The starting design is a nanobody that sits against a largely helical surface of its target, a putative transcriptional regulator from bacteria. Every structure and every change in binding described here comes from a computational model judging predicted interfaces, and none is measured.

Target sequence: MIDLVFGRWTTPVLWVLNHHGKLRFTEVQKLLPDCTPKVLTQRLRQLEADGLVTRTYYAEMPPRVEYESTELARTLIPVFNALADWSDQHLAEVLAARAAYQGD

Starting nanobody: EVQLLESGGGLVQPGGSLRLSCAASGFLEEYDVLSWVRQAPGKGPEWVSGIKLINGRTYYADSVKGRFTISRDNSKNTLYLQMNSLRAEDTAVYYCARYLVIFLLVNTGYRGQGTLVTVSS

Residues are numbered sequentially along each chain, without an antibody numbering scheme. From CDR3, binder Ile102, Phe103 and Leu104 lie on a mostly hydrophobic patch that includes target Trp15, Phe80, Leu83 and Trp86. From CDR1, Tyr31 hydrogen-bonds to target Trp15 and His20, while CDR2 gathers Lys52, Arg57 and Tyr59 around target Asp88. The framework takes part too, with Trp47 against target Ala92, Leu95 and Ala96. Each step makes one substitution in the best design so far, the incumbent, and is compared with it.

What does Tyr59Val do in the binder's CDR2?

Prediction: Computed binding goes down. Tyrosine hydrogen-bonds to the backbone of target Asp88 and rests against Leu91 and Ala92. The variant cannot be placed reliably, but valine has no hydroxyl for that bond and is probably too short to cover the same surface.

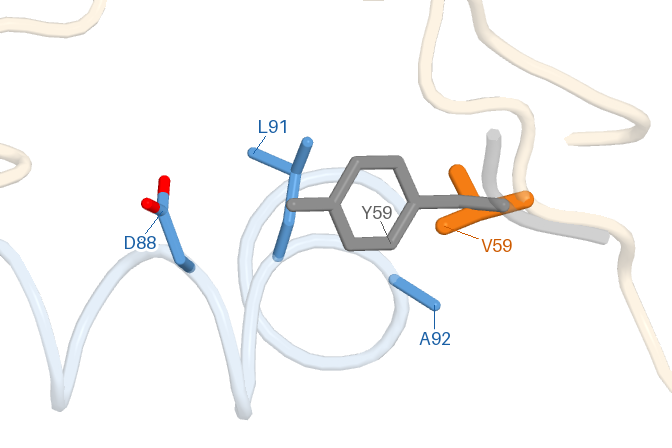
Tyr59Val is shown with the old side chain in gray, the new one in orange, and target Asp88, Leu91 and Ala92 in blue. The close-ups each come from a single predicted structure, whose polar contacts are dashed; the text counts only contacts that most of the models share.

What follows from reversing a CDR2 charge with Lys52Asp?

Prediction: The calculation strongly disfavors it. Lysine forms a salt bridge with target Asp88. The variant's pose is uncertain, though the likely cause is that an attraction gives way to repulsion between two carboxylates.

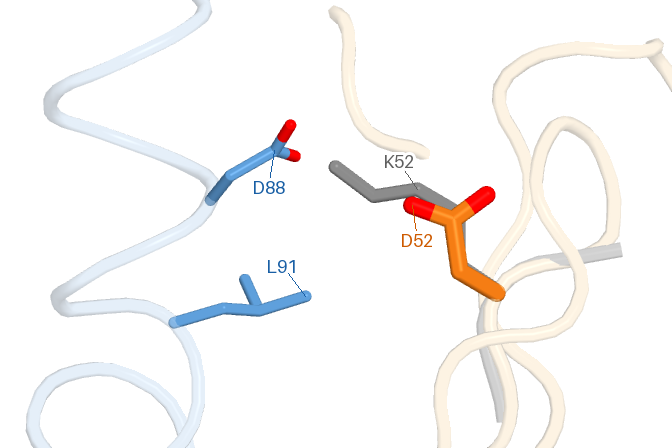
Lys52Asp is laid onto the earlier design's pose, beside target Asp88 and Leu91.

How does Val33Tyr fare in CDR1?

Prediction: It underperforms in silico. The compact valine touches target Leu91. No dependable arrangement emerges for tyrosine, whose large ring may not fit so close to the target helix.

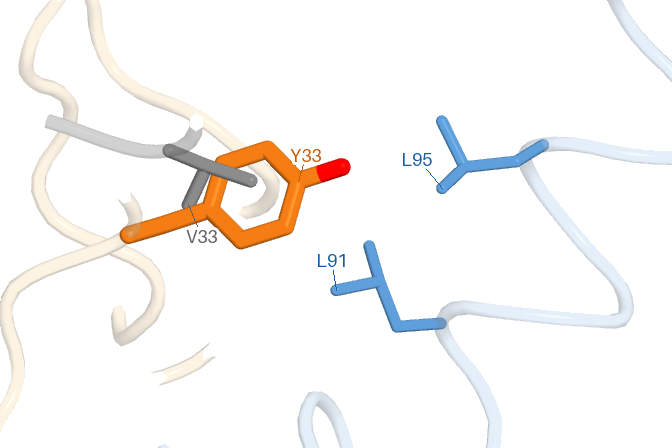
Val33Tyr appears with target Leu91 and Leu95.

And what about Val101Leu, which adds one carbon in CDR3?

Prediction: It is computed to be unfavorable, and the starting design remains the incumbent. This valine also leans on target Leu91. The leucine variant's contacts are unresolved, but since both side chains are hydrophobic, length or branching is the probable difficulty.

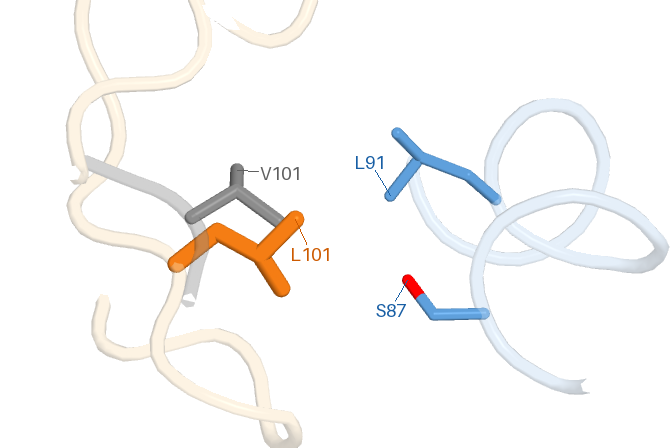
Val101Leu is drawn beside target Ser87 and Leu91.

Further along CDR3, what is the effect of Phe103Leu?

Prediction: It is predicted to boost binding, and the variant becomes the incumbent. Leucine meets the same target residues as phenylalanine (Thr11, Trp15, Phe80, Leu83 and Ala84), and its backbone keeps the hydrogen bond to target Ser87. Unchanged partners do not explain the gain. Perhaps an aliphatic side chain settles into this pocket more easily than a rigid ring.

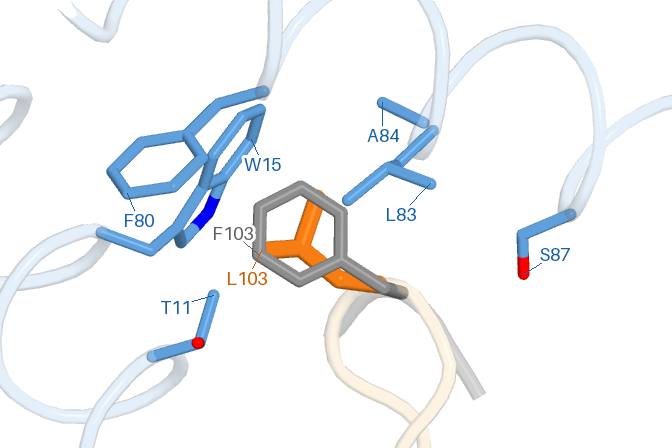
Phe103Leu sits among target Thr11, Trp15, Phe80, Leu83, Ala84 and Ser87.

What happens at the same position with Leu103Ser?

Prediction: Computed binding falls sharply, so Leu103 stays. Leucine occupies the hydrophobic pocket, whereas the serine variant has no trustworthy pose. A small polar side chain would presumably leave target Trp15, Phe80 and Leu83 poorly covered.

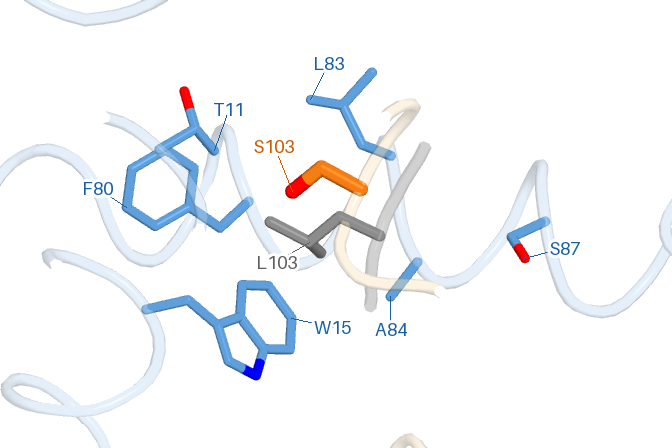
Leu103Ser is shown with target residues including Trp15, Phe80 and Leu83.

Next door, how does the design respond to Leu104Asn?

Prediction: It underperforms by a wide margin in silico. In the incumbent, Leu104 lies against target Leu83 and Trp86, and where asparagine would lie is unclear. The two side chains are similar in size, which suggests that the cost comes from offering a polar amide to a nonpolar surface.

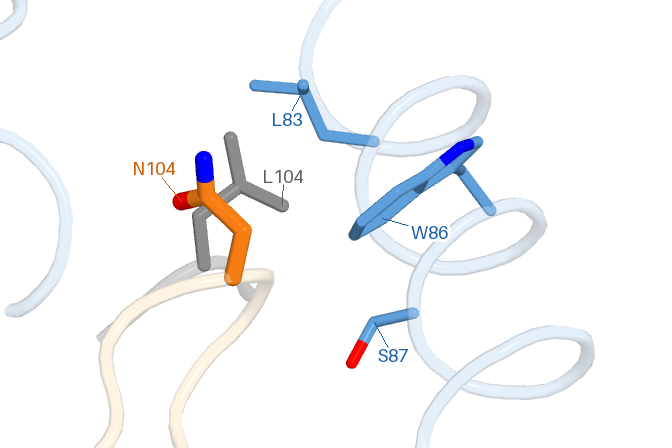
Leu104Asn appears beside target Leu83, Trp86 and Ser87.

What comes of adding a positive charge to CDR3 with Asn107Arg?

Prediction: The substitution is predicted to diminish binding. The incumbent's asparagine hydrogen-bonds to Arg8 and Asp34 in the target's loops. Arginine gives up both bonds, touches target Trp9 and brings its charge near target Arg8. The lost bonds and the repulsion probably outweigh the new packing.

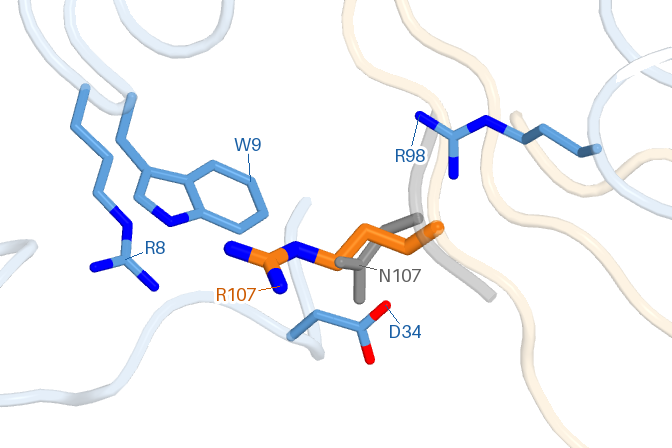
Asn107Arg is drawn with target Arg8, Trp9, Asp34 and Arg98.

And a negative charge one position earlier, Val106Asp?

Prediction: It is disfavored by the calculation. Valine rests against target Arg98 and hydrogen-bonds to it through the binder's backbone. Aspartate forms no salt bridge in exchange and only grazes target Arg8. Binder Leu104 also loses target Leu83, and binder Leu105 loses target Trp9 and Pro12, so the charge seems to unsettle this whole stretch of CDR3.

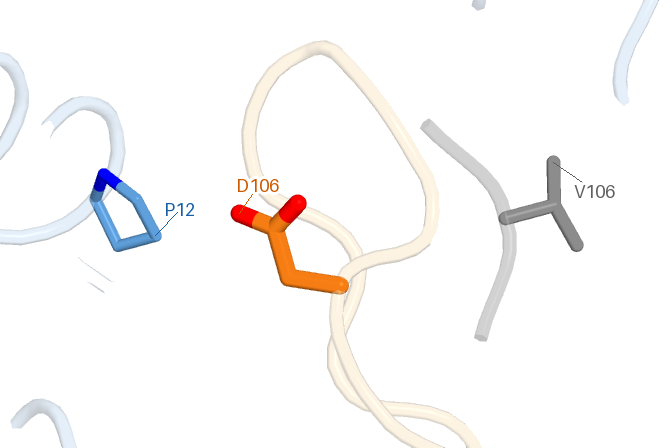
Val106Asp is shown near target Pro12, with the old binder laid onto the new pose.

Back at position 107, what does Asn107Ser do?

Prediction: Computed binding is about the same, and the incumbent stands. Serine keeps the hydrogen bond and packing with target Asp34 but drops the bond to Arg8, while binder Leu100 gains contact with target Leu32. A small polar partner for Asp34 may be enough here.

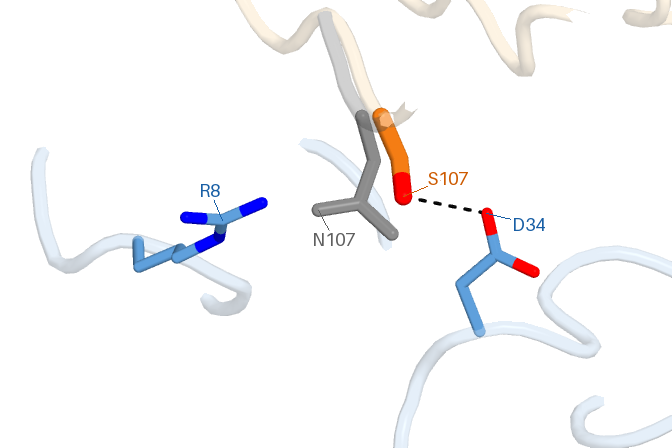
Asn107Ser appears with target Arg8 and Asp34.

How does Leu103Met compare with the incumbent?

Prediction: The two are roughly level in silico, and leucine is retained. Methionine keeps the same pocket partners and the backbone bond to target Ser87. Nearby, binder Leu104 leaves target Leu83, and binder Leu105 trades target Trp9 and Pro12 for Val94, Leu95 and Arg98. The pocket appears to accept either of these flexible hydrophobic side chains.

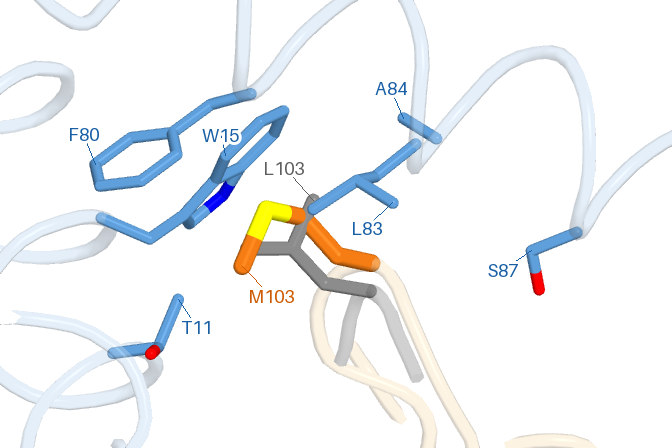
Leu103Met sits among target Thr11, Trp15, Phe80, Leu83, Ala84 and Ser87.

Returning to CDR2, what is the outcome of Tyr59Asn?

Prediction: It is computed to be highly unfavorable. Tyrosine bonds to the backbone of target Asp88 while covering Leu91 and Ala92, and the model cannot settle on a placement for the asparagine variant. Taken with Tyr59Val, this suggests that neither a short polar nor a short nonpolar group replaces the ring's reach and surface.

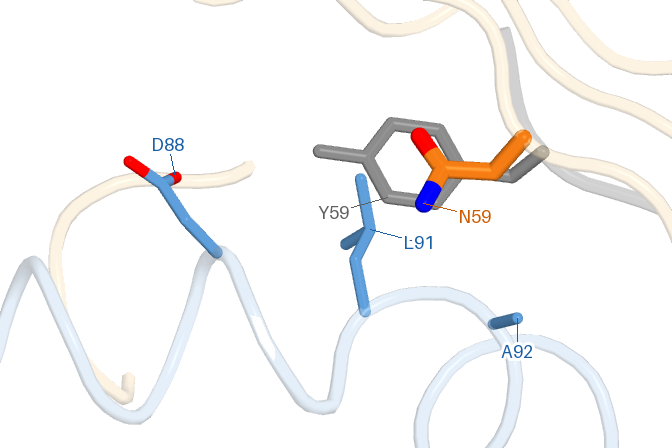
Tyr59Asn is drawn beside target Asp88, Leu91 and Ala92.

What if Thr108Gly removes a side chain from CDR3?

Prediction: Computed binding goes up, and Gly108 joins Leu103 in the incumbent. Threonine only brushes target Arg98, and glycine makes no lasting contact. However, binder Tyr110 now lies against target Gln102 and hydrogen-bonds to it through its own backbone. Glycine's conformational freedom may let the end of the loop move into that position.

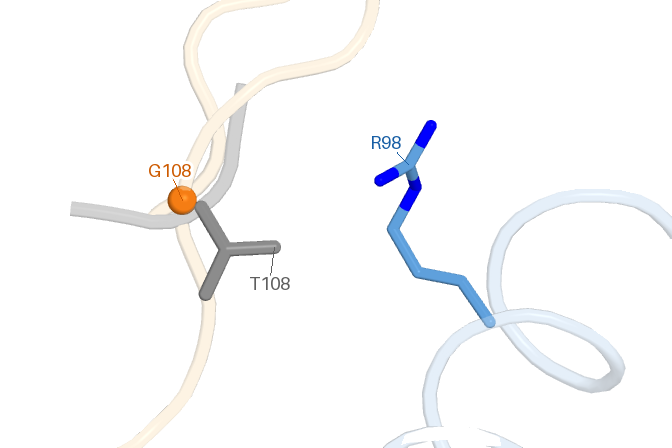
Thr108Gly is shown with target Arg98.

With Gly108 in place, how does Asn107Ser fare?

Prediction: The calculation shows no clear preference, so Asn107 stays. Serine again holds target Asp34 and lets go of Arg8. A salt bridge that the incumbent makes between binder Arg57 and target Asp88 also disappears, which suggests that neither lost interaction is decisive.

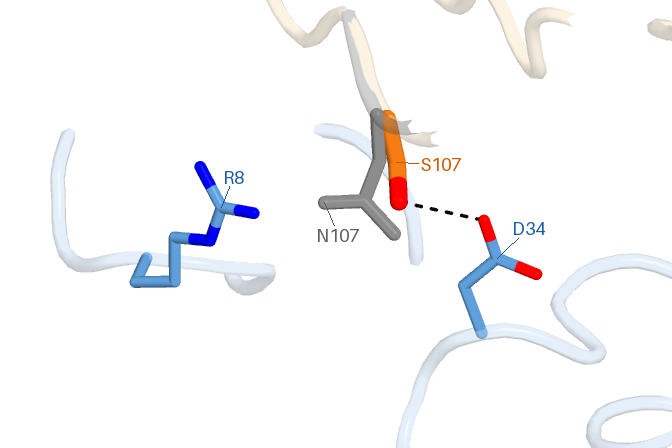
Asn107Ser is drawn beside target Arg8 and Asp34.

What does Val106Ile change in CDR3?

Prediction: Predicted binding is essentially unchanged, and valine is kept. Isoleucine preserves the packing and backbone bond with target Arg98 and also reaches Val94. The position seems to suit either branched hydrophobic residue, with no evident reward for the added contact.

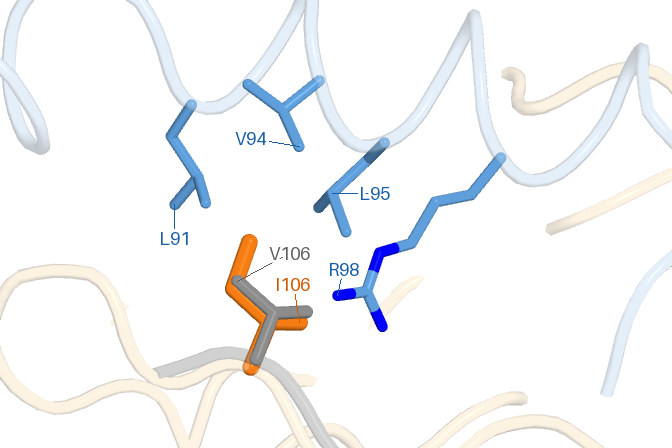
Val106Ile appears with target Leu91, Val94, Leu95 and Arg98.

How does Val101Leu behave now that the incumbent carries Phe103Leu+Thr108Gly?

Prediction: It underperforms in silico, as in the earlier step. Leucine still touches target Leu91, and binder Val33 gains target Leu95, but binder Tyr59 loses its bond to the backbone of target Asp88 and its contact with Ala92. The longer side chain may shift the binder along this helix at CDR2's expense.

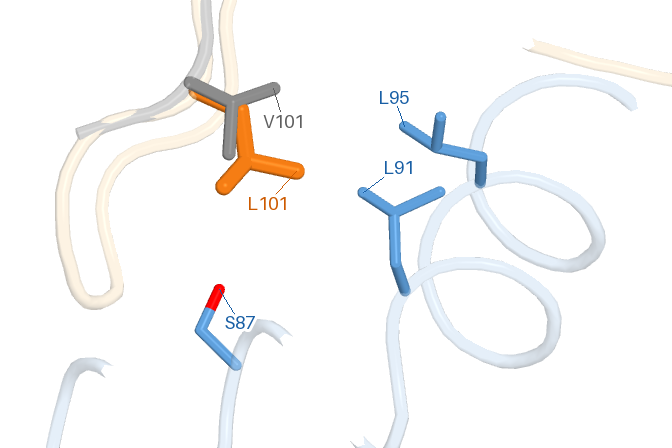
Val101Leu is shown with target Ser87, Leu91 and Leu95.

Over in CDR1, what results from Glu29Ser?

Prediction: It is favored by the calculation and is carried forward. Glutamate lies against target Lys30, Leu31 and Pro33 without forming a salt bridge. Serine gives up Lys30, keeps the other two and adds a hydrogen bond to the backbone of target Leu31. A short hydroxyl side chain probably suits this close approach better than a long, charged one.

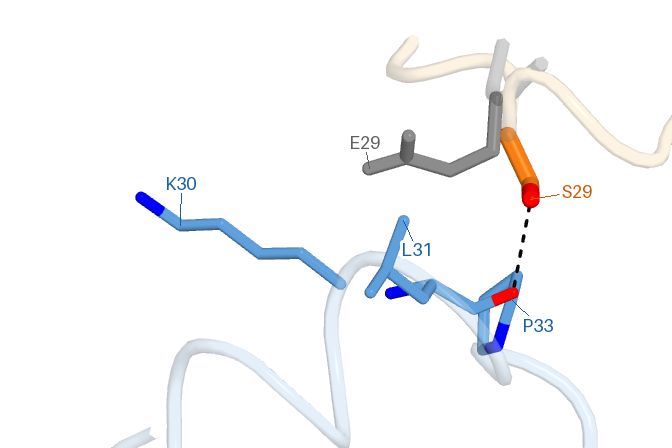
Glu29Ser is drawn with target Lys30, Leu31 and Pro33.

In the same loop, what does Tyr31Gln do?

Prediction: It is predicted to diminish binding greatly and is not kept. The incumbent's tyrosine nestles against target Trp15, Val16 and Leu31 and hydrogen-bonds to His20. Glutamine makes only faint contact with Trp15, His20 and Leu31. Binder Glu30 picks up a bond to target His20, but binder Tyr59 loses its contacts with target Asp88 and Ala92. The ring may therefore help to seat the binder well beyond CDR1.

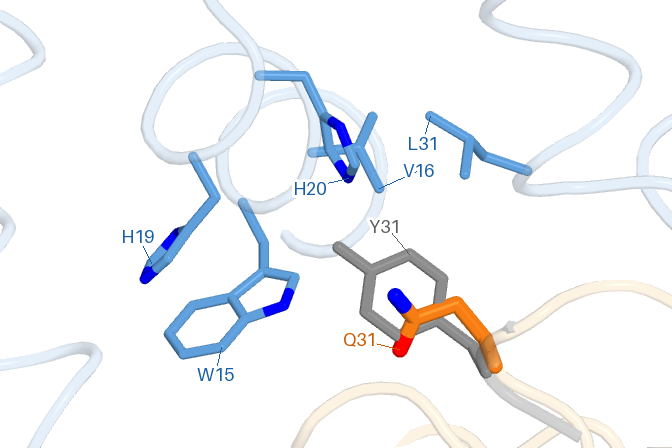
Tyr31Gln appears among target Trp15, Val16, His19, His20 and Leu31.

The best design in the series is Glu29Ser+Phe103Leu+Thr108Gly. It far outperforms the starting design in silico, and its interface is predicted with confidence.

Final nanobody: EVQLLESGGGLVQPGGSLRLSCAASGFLSEYDVLSWVRQAPGKGPEWVSGIKLINGRTYYADSVKGRFTISRDNSKNTLYLQMNSLRAEDTAVYYCARYLVILLLVNGGYRGQGTLVTVSS

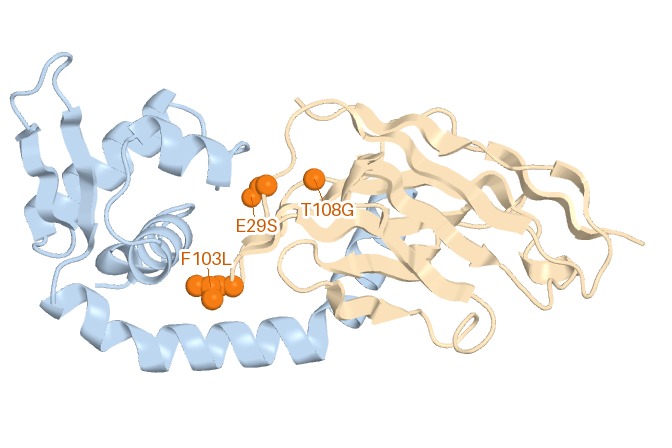
The whole final complex is shown with the target in pale blue, the binder in pale orange, and the side chains that differ from the start as orange spheres.

What, then, does this target want from a binder? In CDR3, the predictions favor a hydrophobic run: valine at 101 against target Leu91, leucine or methionine at 103 in the pocket lined by target Trp15, Phe80 and Leu83, leucine at 104 against target Trp86, and valine or isoleucine at 106 beside target Arg98. After that run, they favor asparagine or serine at 107 to bond with target Asp34, and glycine at 108.

In the other loops, they favor tyrosines at binder positions 31 and 59, each combining ring packing with a hydrogen bond. They also favor lysine at 52 opposite target Asp88, a compact valine at 33, and serine at 29 to meet the backbone of target Leu31.

The predictions argue against small polar side chains at binder positions 103 and 104, shorter replacements for either tyrosine, extra bulk at 33 or 101, a negative charge at 52 or 106, and a positive charge at 107 next to target Arg8.